# Interface determinants for a nanobody against a SnoaL-like domain protein

## The target and its site

The target is a SnoaL-like domain-containing protein; the chain shown may be one domain of it. The binder is a nanobody of 113 residues, a single antibody domain that recognises its target mainly through three loops, CDR1, CDR2 and CDR3. Numbering is sequential along each chain as shown, not by an antibody scheme.

Target sequence: MSLYAKIKAAEDSRDVDAYLACLHDDFVFVRHQSGTEVTKAEWAPTVTAMMESSALEISKQRCLYENDDIMIEHQFMKFADGTSEAVLVVNHIKDGKIIRVETGATPIK

Starting binder sequence: QVQLVESGGGLVQPGRSLRLSCAASGYTVSENGDAWYRQAPGKQRELVASISRKGTIIYADSVKGRFTISRDNGKNTVYLQMNSLKPEDTAVYYCNVLITDYWGQGTQVTVSS

Co-folded model of the target and the binder:
Amino acid sequence: MSLYAKIKAAEDSRDVDAYLACLHDDFVFVRHQSGTEVTKAEWAPTVTAMMESSALEISKQRCLYENDDIMIEHQFMKFADGTSEAVLVVNHIKDGKIIRVETGATPIK
Amino acid sequence: QVQLVESGGGLVQPGRSLRLSCAASGYTVSENGDAWYRQAPGKQRELVASISRKGTIIYADSVKGRFTISRDNGKNTVYLQMNSLKPEDTAVYYCNVLITDYWGQGTQVTVSS
């Protein structure tokens, strides 16, 4: 099963532990506006929040590319306040796990 | 627009307590979940506590048993009760909205004898 398929399965089942198991111990999430890095432990609250959200909608999620080093996704996100974004997600892979995430997001009117 | 305003910081002696408040506008508290982070000079910003929409709470090991996160939906406010304060707790404390990643301006907490 590809890493994309594992991530999607965890998201579809809202399984926080399965999702976090796909992340490398040295995982960082890069905040696109500031360039600051968020560690795996610091990211876990957001993962929990996303898995528990009834108002967050992810649509048209697709894997644009995947090999052993990188996995790229594109998706649309609609948030509880009614705003939406088109989101490009670049996942860097090490030892079969995501070690770094960078995103680009475009607001949709 | 989402705005988060932290208050309740200050200078206190070790062993004392402070209660931080984060008043939200343009956002309903608990909708995405909320967190407190802190950053001491020369250090990376770190998670202190978070509370999800369904009430799942995460604490940093360094504050377990001393700090309590809570929220009051009627006041649209998230709180951090900080008991038994230590000099190591000295930092700027930031309120954060999970998922959408909005931040307040921060409030300074200084613990010194």

The target site draws on helices (Glu42, Ala44, Pro45, Thr46, Thr48, Ala49, Met50, Glu52), strands (Arg31, Phe79) and loops (Ser53, Ser54, Ala55, Leu56, Ala80, Asp81). It therefore mixes small and nonpolar surface with hydroxyl groups and charges of both signs. The starting binder has no reliable modelled placement on this surface, so its contacts cannot be described. All structures and outcomes here are computed from models of the interface; none is measured in the laboratory.

## CDR2 and CDR3 at the outset

The first round combines three changes in the binder: Ser50Ala and Ser52Gln in CDR2, and Ile99Leu in CDR3. Together they are predicted to make it bind the target worse, and the starting design remains the current lead. Neither version has a dependable pose, so the contacts offer no explanation. The round cannot separate the loss of a hydroxyl at 50, the longer side chain at 52 and the reshaped nonpolar side chain at 99.

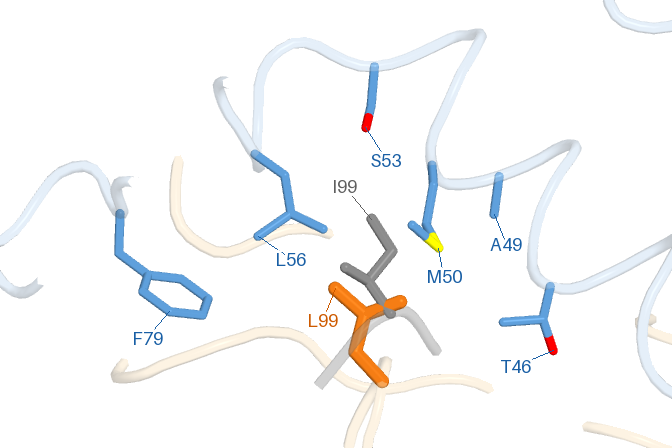
Close-up of the binder change Ile99Leu near target Thr46, Ala49, Met50, Ser53, Leu56 and Phe79, with the old side chain in gray, the new one in orange and the target's residues in blue. Only one of the repeated predictions is pictured each time, with dashes for its possible hydrogen bonds; some don't hold up in repeat predictions, and the text doesn't count them.

The next round makes one change in CDR2, Arg53Glu. Swapping it in is predicted to leave a far stronger binder, which becomes the current lead. The role of Arg53 is unknown for want of a pose, but Glu53 now has a clear one: it packs against target Ser53 and Ser54, and its side chain hydrogen-bonds to both the backbone and the side chain of Ser54. A plausible reason is that a polar, negatively charged group suits this hydroxyl-rich loop better than a positive one.

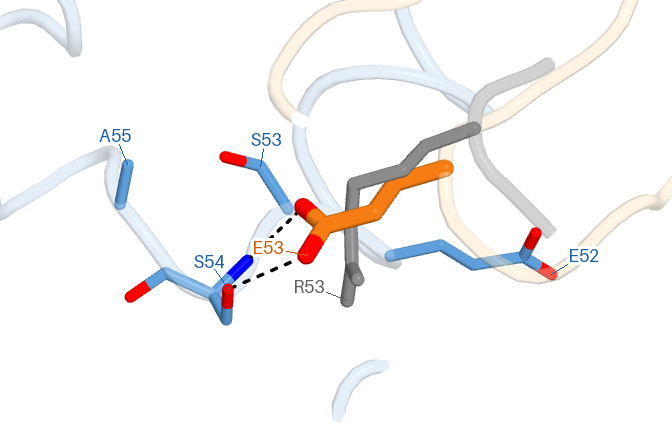
Close-up of the binder change Arg53Glu near target Glu52, Ser53, Ser54 and Ala55.

## CDR3 beside target Phe79

Thr100Arg is tried next, in CDR3. Once it is made, the predicted interaction is preserved about as in the current lead, and the change is not carried forward. Thr100 packs against target Phe79. Arg100 keeps that contact and adds salt bridges with Asp81 and Glu85 and a hydrogen bond to Thr83. The extra contacts would suggest a gain that the prediction does not show; the cost of holding a long, flexible side chain in place may offset them.

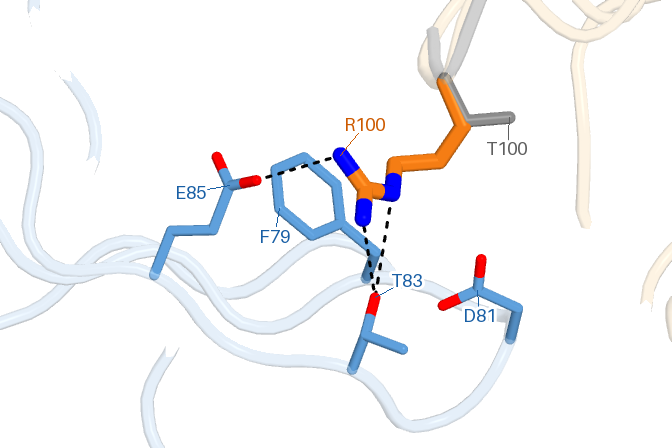
Close-up of the binder change Thr100Arg near target Phe79, Asp81, Thr83 and Glu85.

## CDR2 and CDR3 along the target helix

Attention returns to CDR2 with Glu53His. There is reason to expect that this change makes binding weaker, so Glu53 stays. His53 hydrogen-bonds to the backbone of target Glu52 and packs against Glu52 and Ser53, but the links to Ser54 disappear. Elsewhere, binder Tyr37 gains a hydrogen bond to the backbone of Glu42, while Ser52 loses its packing on Glu52 and Leu98 its packing on Thr46. Histidine, without glutamate's full negative charge, probably makes a poorer partner for the serine loop.

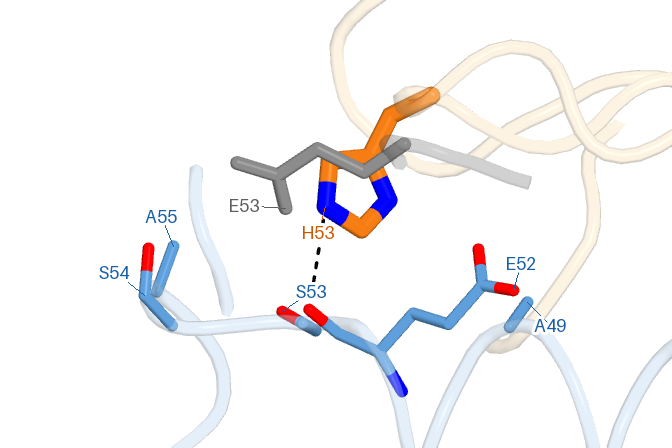
Close-up of the binder change Glu53His near target Ala49, Glu52, Ser53, Ser54 and Ala55.

In CDR3, Leu98Arg is predicted to make the binder bind the target far worse, and it is set aside. In the current lead, Leu98 packs against target Pro45, Thr46 and Ala49. With Arg98 the model no longer settles on a credible placement. The likely problem is a long, charged side chain where the surroundings are small and largely nonpolar.

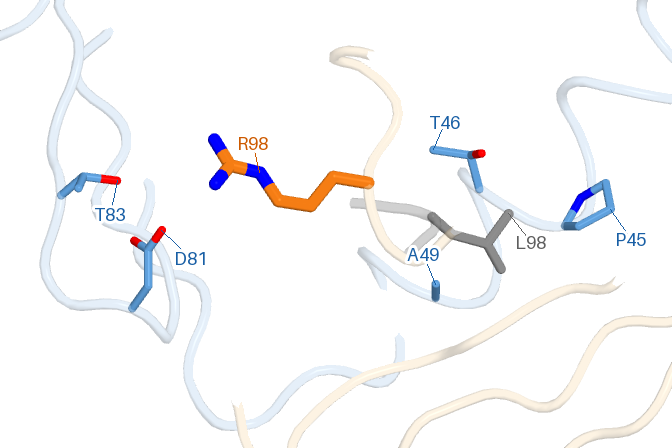
Close-up of the binder change Leu98Arg, laid onto the earlier design's pose, near target Pro45, Thr46, Ala49, Asp81 and Thr83.

Ser52Gly, in CDR2, is predicted to leave a weaker binder, so Ser52 is retained. Ser52 packs against target Glu52 and hydrogen-bonds to it; Gly52 does little more than graze that residue. The backbones of binder Glu53 and Lys54 each gain a hydrogen bond to Glu52, without rescuing the result. Glycine has no side chain with which to replace the lost contacts, which may explain the decline.

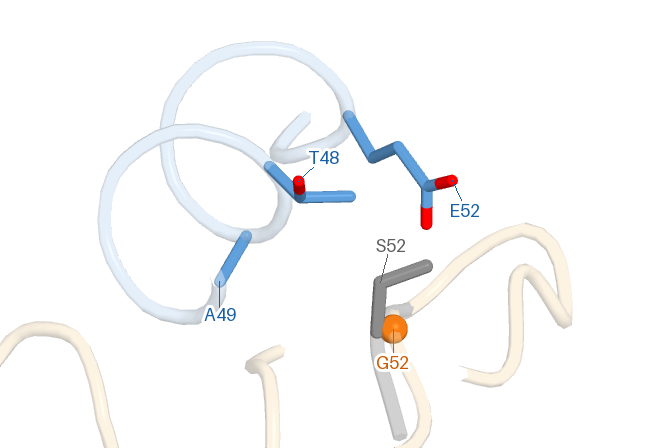
Close-up of the binder change Ser52Gly near target Thr48, Ala49 and Glu52.

Leu98Asn tests a smaller, uncharged but polar replacement at the CDR3 position. Once it is made, the predicted interaction is severely undermined, and the current lead is unchanged. The packing of Leu98 on target Pro45, Thr46 and Ala49 gives way to a model without a trustworthy pose. Asparagine's polarity is a likely handicap here, since it cannot supply leucine's nonpolar surface.

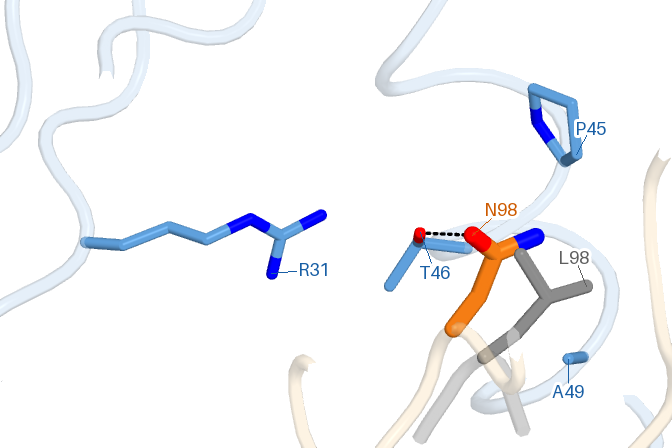
Close-up of the binder change Leu98Asn near target Arg31, Pro45, Thr46 and Ala49.

## CDR3 beside target Arg31

Asp101Leu changes another CDR3 residue. There is reason to expect weaker binding from it, and Asp101 remains. Asp101 packs against target Arg31 and forms a salt bridge with it. Leu101 packs against Phe29, Arg31 and Trp43, and its backbone hydrogen-bonds to Arg31. Binder Tyr37 also gains packing on Glu42 and a hydrogen bond to its backbone. In CDR2, however, Ser52 loses packing on Glu52, Glu53 on Ser54, and Thr56 on Thr48. Leucine cannot pair with arginine's charge, and its added nonpolar contact apparently does not compensate.

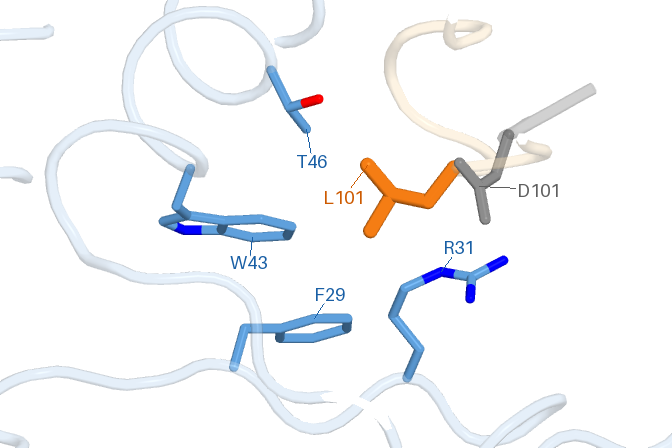
Close-up of the binder change Asp101Leu near target Phe29, Arg31, Trp43 and Thr46.

## Leu98 and its neighbours

Leu98Tyr puts an aromatic side chain at position 98. It is predicted to make the binder bind the target far worse, and Leu98 is kept. Again, contacts with target Pro45, Thr46 and Ala49 are replaced by a model with no clear placement. Tyrosine offers ample nonpolar surface, so its larger size, its hydroxyl group, or both may be what the site does not accommodate.

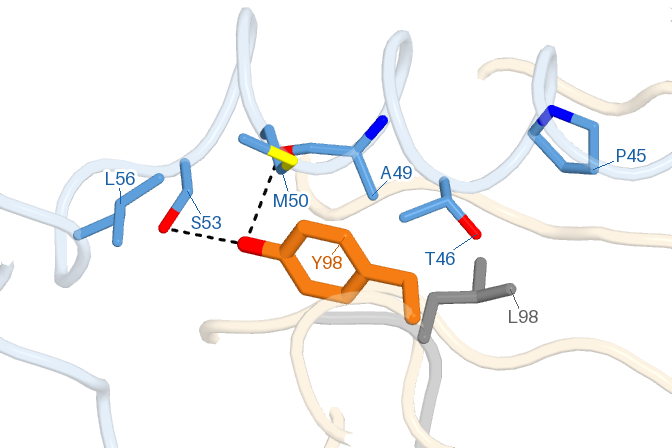
Close-up of the binder change Leu98Tyr near target Pro45, Thr46, Ala49, Met50, Ser53 and Leu56.

The following round joins Ser52Thr in CDR2 with Leu98Pro and Thr100Ala in CDR3. Swapping in all three is predicted to leave a far weaker binder, and none is adopted. At stake are Ser52's hydrogen bond to and packing on target Glu52, Leu98's packing on Pro45, Thr46 and Ala49, and Thr100's packing on Phe79. The variant has no usable pose. Earlier single changes make the loss of Leu98 a reasonable suspect, but this round does not isolate it.

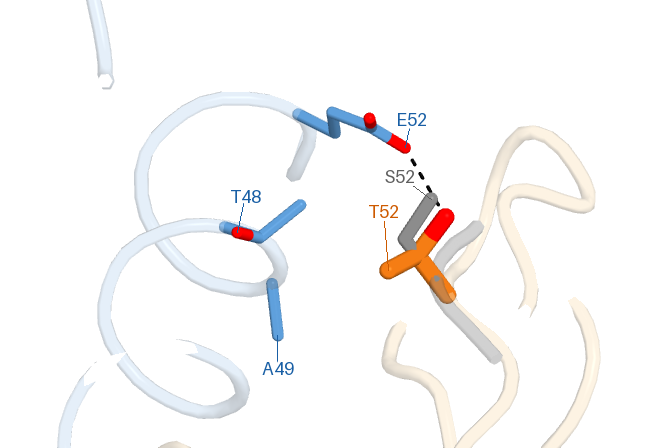
Close-up of the binder change Ser52Thr near target Thr48, Ala49 and Glu52.

## CDR2 and CDR3 in combination

Another triple change brings together Ser52Ala in CDR2 and Thr100Arg and Asp101Asn in CDR3. Once these are made, the predicted interaction is strengthened, and all three enter the current lead. Ala52 gives up the hydrogen bond to target Glu52 but packs against Thr48 and Glu52. Arg100 keeps Phe79 and adds the salt bridges with Asp81 and Glu85 and the hydrogen bond to Thr83. Asn101 still packs against Arg31, without the salt bridge. Glu53 gains packing on Glu52 and the Lys54 backbone a hydrogen bond to it, while Leu98 loses Thr46. Arg100 alone made little difference earlier, but the gain cannot be assigned to any one member of the set.

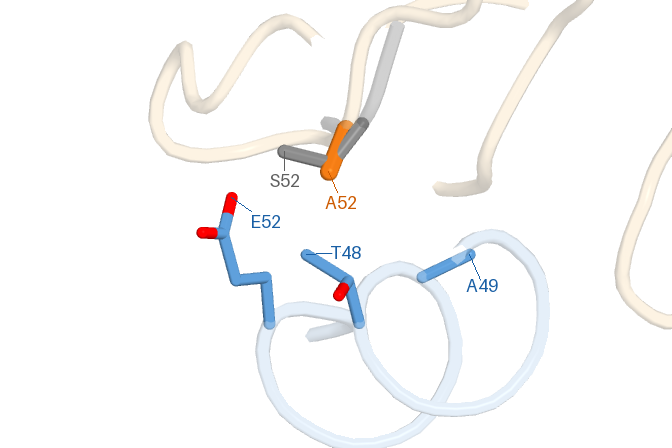
Close-up of the binder change Ser52Ala near target Thr48, Ala49 and Glu52.

From this lead, Glu53Asp in CDR2 is combined with Arg100Ser and Tyr102Val in CDR3. There is reason to expect much weaker binding, and all three are rejected. Asp53 preserves both hydrogen bonds to target Ser54 and the packing on Glu52 and Ser53, but not the packing on Ser54. Ser100 loses every steady contact of Arg100, and Val102 loses Tyr102's hydrogen bond to Asp81. The larger contact losses lie in CDR3, which may account for much of the drop, though the changes are not separated.

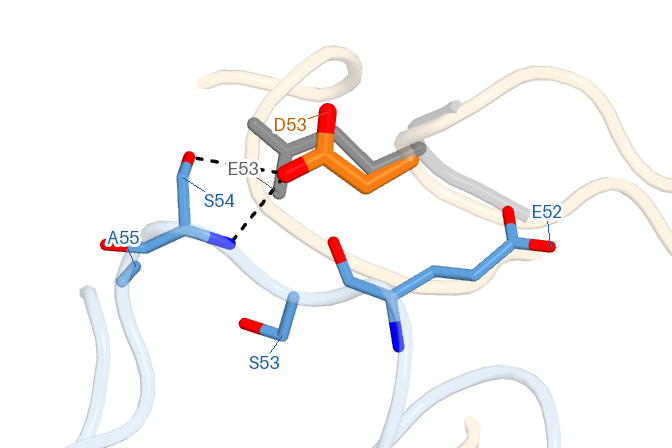
Close-up of the binder change Glu53Asp near target Glu52, Ser53, Ser54 and Ala55.

## CDR1 near target Ser53 and Ala80

Asn32Asp is a single change in CDR1. It is predicted to make the binder bind the target better, and Asp32 joins the current lead. Asn32 only brushes target Ser53 and Ala80; Asp32 does the same and also lightly touches Ala49. Such faint contacts do not explain the improvement.

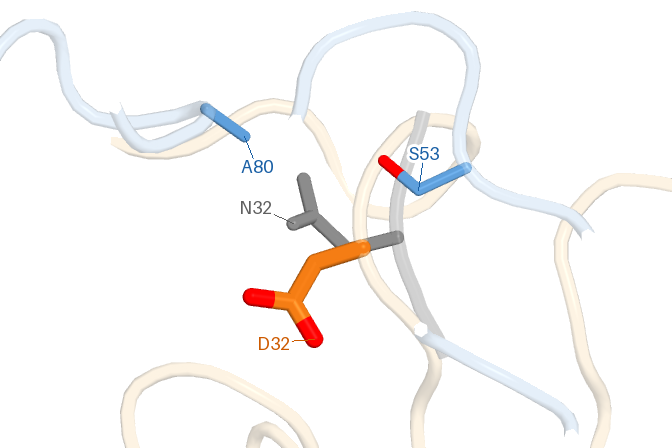
Close-up of the binder change Asn32Asp near target Ser53 and Ala80.

## CDR2 and CDR3 revisited

The next combination is Ser50Asp and Thr56Tyr in CDR2 with Asn101Val in CDR3. Swapping in these changes is predicted to leave a far weaker binder, and the current lead stands. Ser50 lightly touches target Pro45, Thr56 packs against Thr48 and hydrogen-bonds to Glu52, and Asn101 packs against Arg31. None of these contacts can be traced in the variant, which lacks a convincing pose. Added charge, added bulk and lost polarity are all possible causes, and the round cannot choose among them.

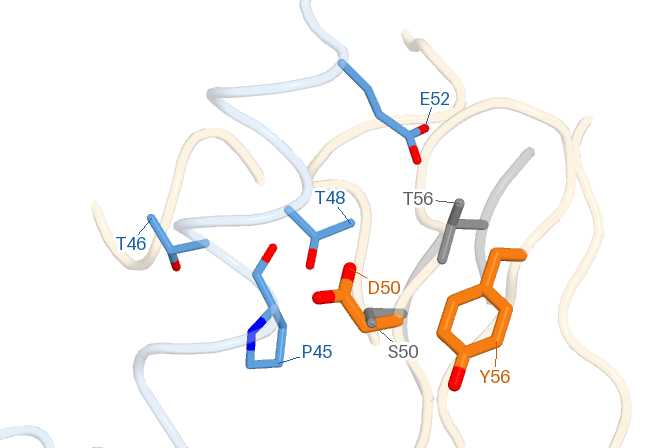
Close-up of the binder changes Thr56Tyr and Ser50Asp, laid onto the earlier design's pose, near target Pro45, Thr46, Thr48 and Glu52.

Arg100Ile then changes CDR3 alone. Once it is made, the predicted interaction is strengthened, and Ile100 is carried forward. Arg100's salt bridges with target Asp81 and Glu85 and its hydrogen bond to Thr83 are gone, but Ile100 packs against Phe79 and Asp81. Binder Leu47 gains packing on Pro45, while Glu31 loses Ala55 and Tyr102 its hydrogen bond to Asp81. A compact nonpolar side chain probably suits aromatic Phe79 well enough to outweigh the lost polar links.

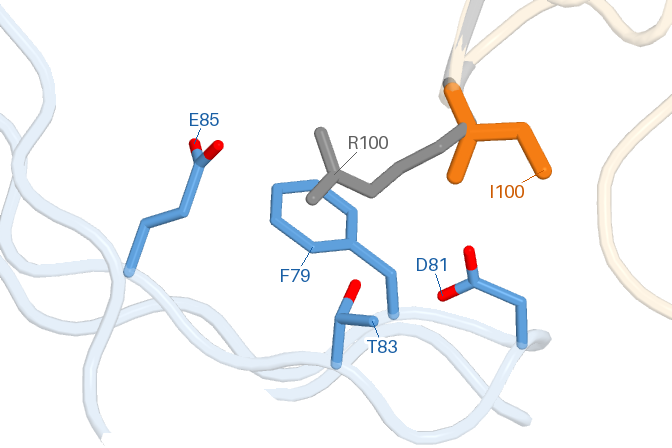
Close-up of the binder change Arg100Ile near target Phe79, Asp81, Thr83 and Glu85.

A further round combines Ala52Lys in CDR2 with Leu98Tyr and Ile100Leu in CDR3. There is reason to expect far weaker binding, and the current lead is retained. Ala52 packs against target Thr48 and Glu52, Leu98 against Pro45 and Ala49, and Ile100 against Phe79 and Asp81; the variant has no well-defined pose in which to replace them. Tyr98 was also strongly unfavourable alone in an earlier lead, so it may contribute here, but the effects of Lys52 and Leu100 remain unresolved.

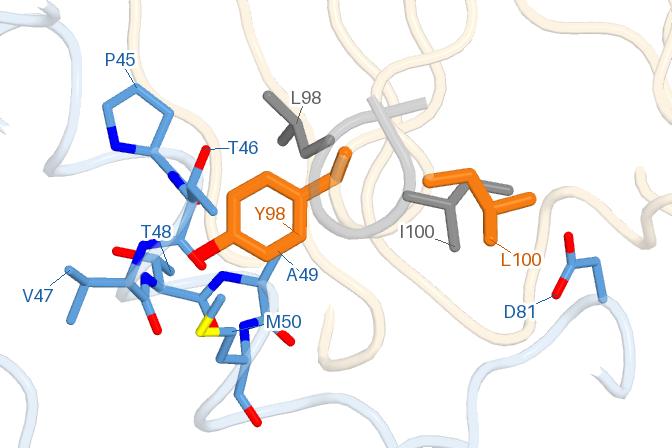
Close-up of the binder changes Leu98Tyr and Ile100Leu, laid onto the earlier design's pose, near target Pro45, Thr46, Val47, Thr48, Ala49, Met50 and Asp81.

## The assembled interface

The best design overall is the lead carrying Asp32, Ala52, Glu53, Ile100 and Asn101. It is predicted to bind far better than the starting design, with a well-defined modelled interface.

Final binder sequence: QVQLVESGGGLVQPGRSLRLSCAASGYTVSEDGDAWYRQAPGKQRELVASIAEKGTIIYADSVKGRFTISRDNGKNTVYLQMNSLKPEDTAVYYCNVLIINYWGQGTQVTVSS

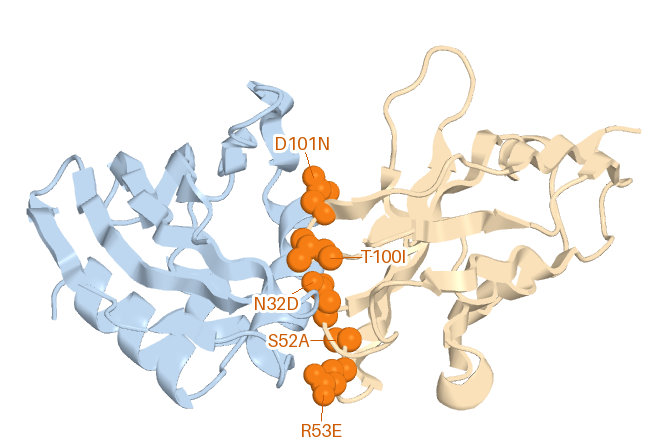
The whole final complex, with the target in pale blue, the binder in pale orange and the side chains that differ from the start as orange spheres.

## What this target wants from a binder

The predictions favor a nonpolar core in CDR3. Leu98 should stay: arginine, asparagine and tyrosine each do badly there alone. Ile99 packs against target Ala49, Met50, Leu56 and Phe79 and is worth keeping, although its replacement was tested only in company. At 100, isoleucine beside Phe79 is favored over arginine, despite arginine's additional polar contacts.

In CDR2, glutamate at 53 suits target Ser53 and Ser54; arginine and histidine are disfavored, while aspartate's own effect is unresolved. At 52, a small side chain is the safest choice: alanine belongs to a favorable set, and glycine falls short of serine. Thr56, which contacts Thr48 and Glu52, also merits retention, with less certainty.

Near target Arg31, a polar side chain at 101 is preferred. Aspartate and asparagine both appear in successful leads, whereas leucine is unfavorable alone. Asp32 in CDR1 is favored for reasons its contacts do not reveal. Above all, the predictions advise against placing charge or aromatic bulk at 98, or giving up the polar link to the serine loop for contacts elsewhere.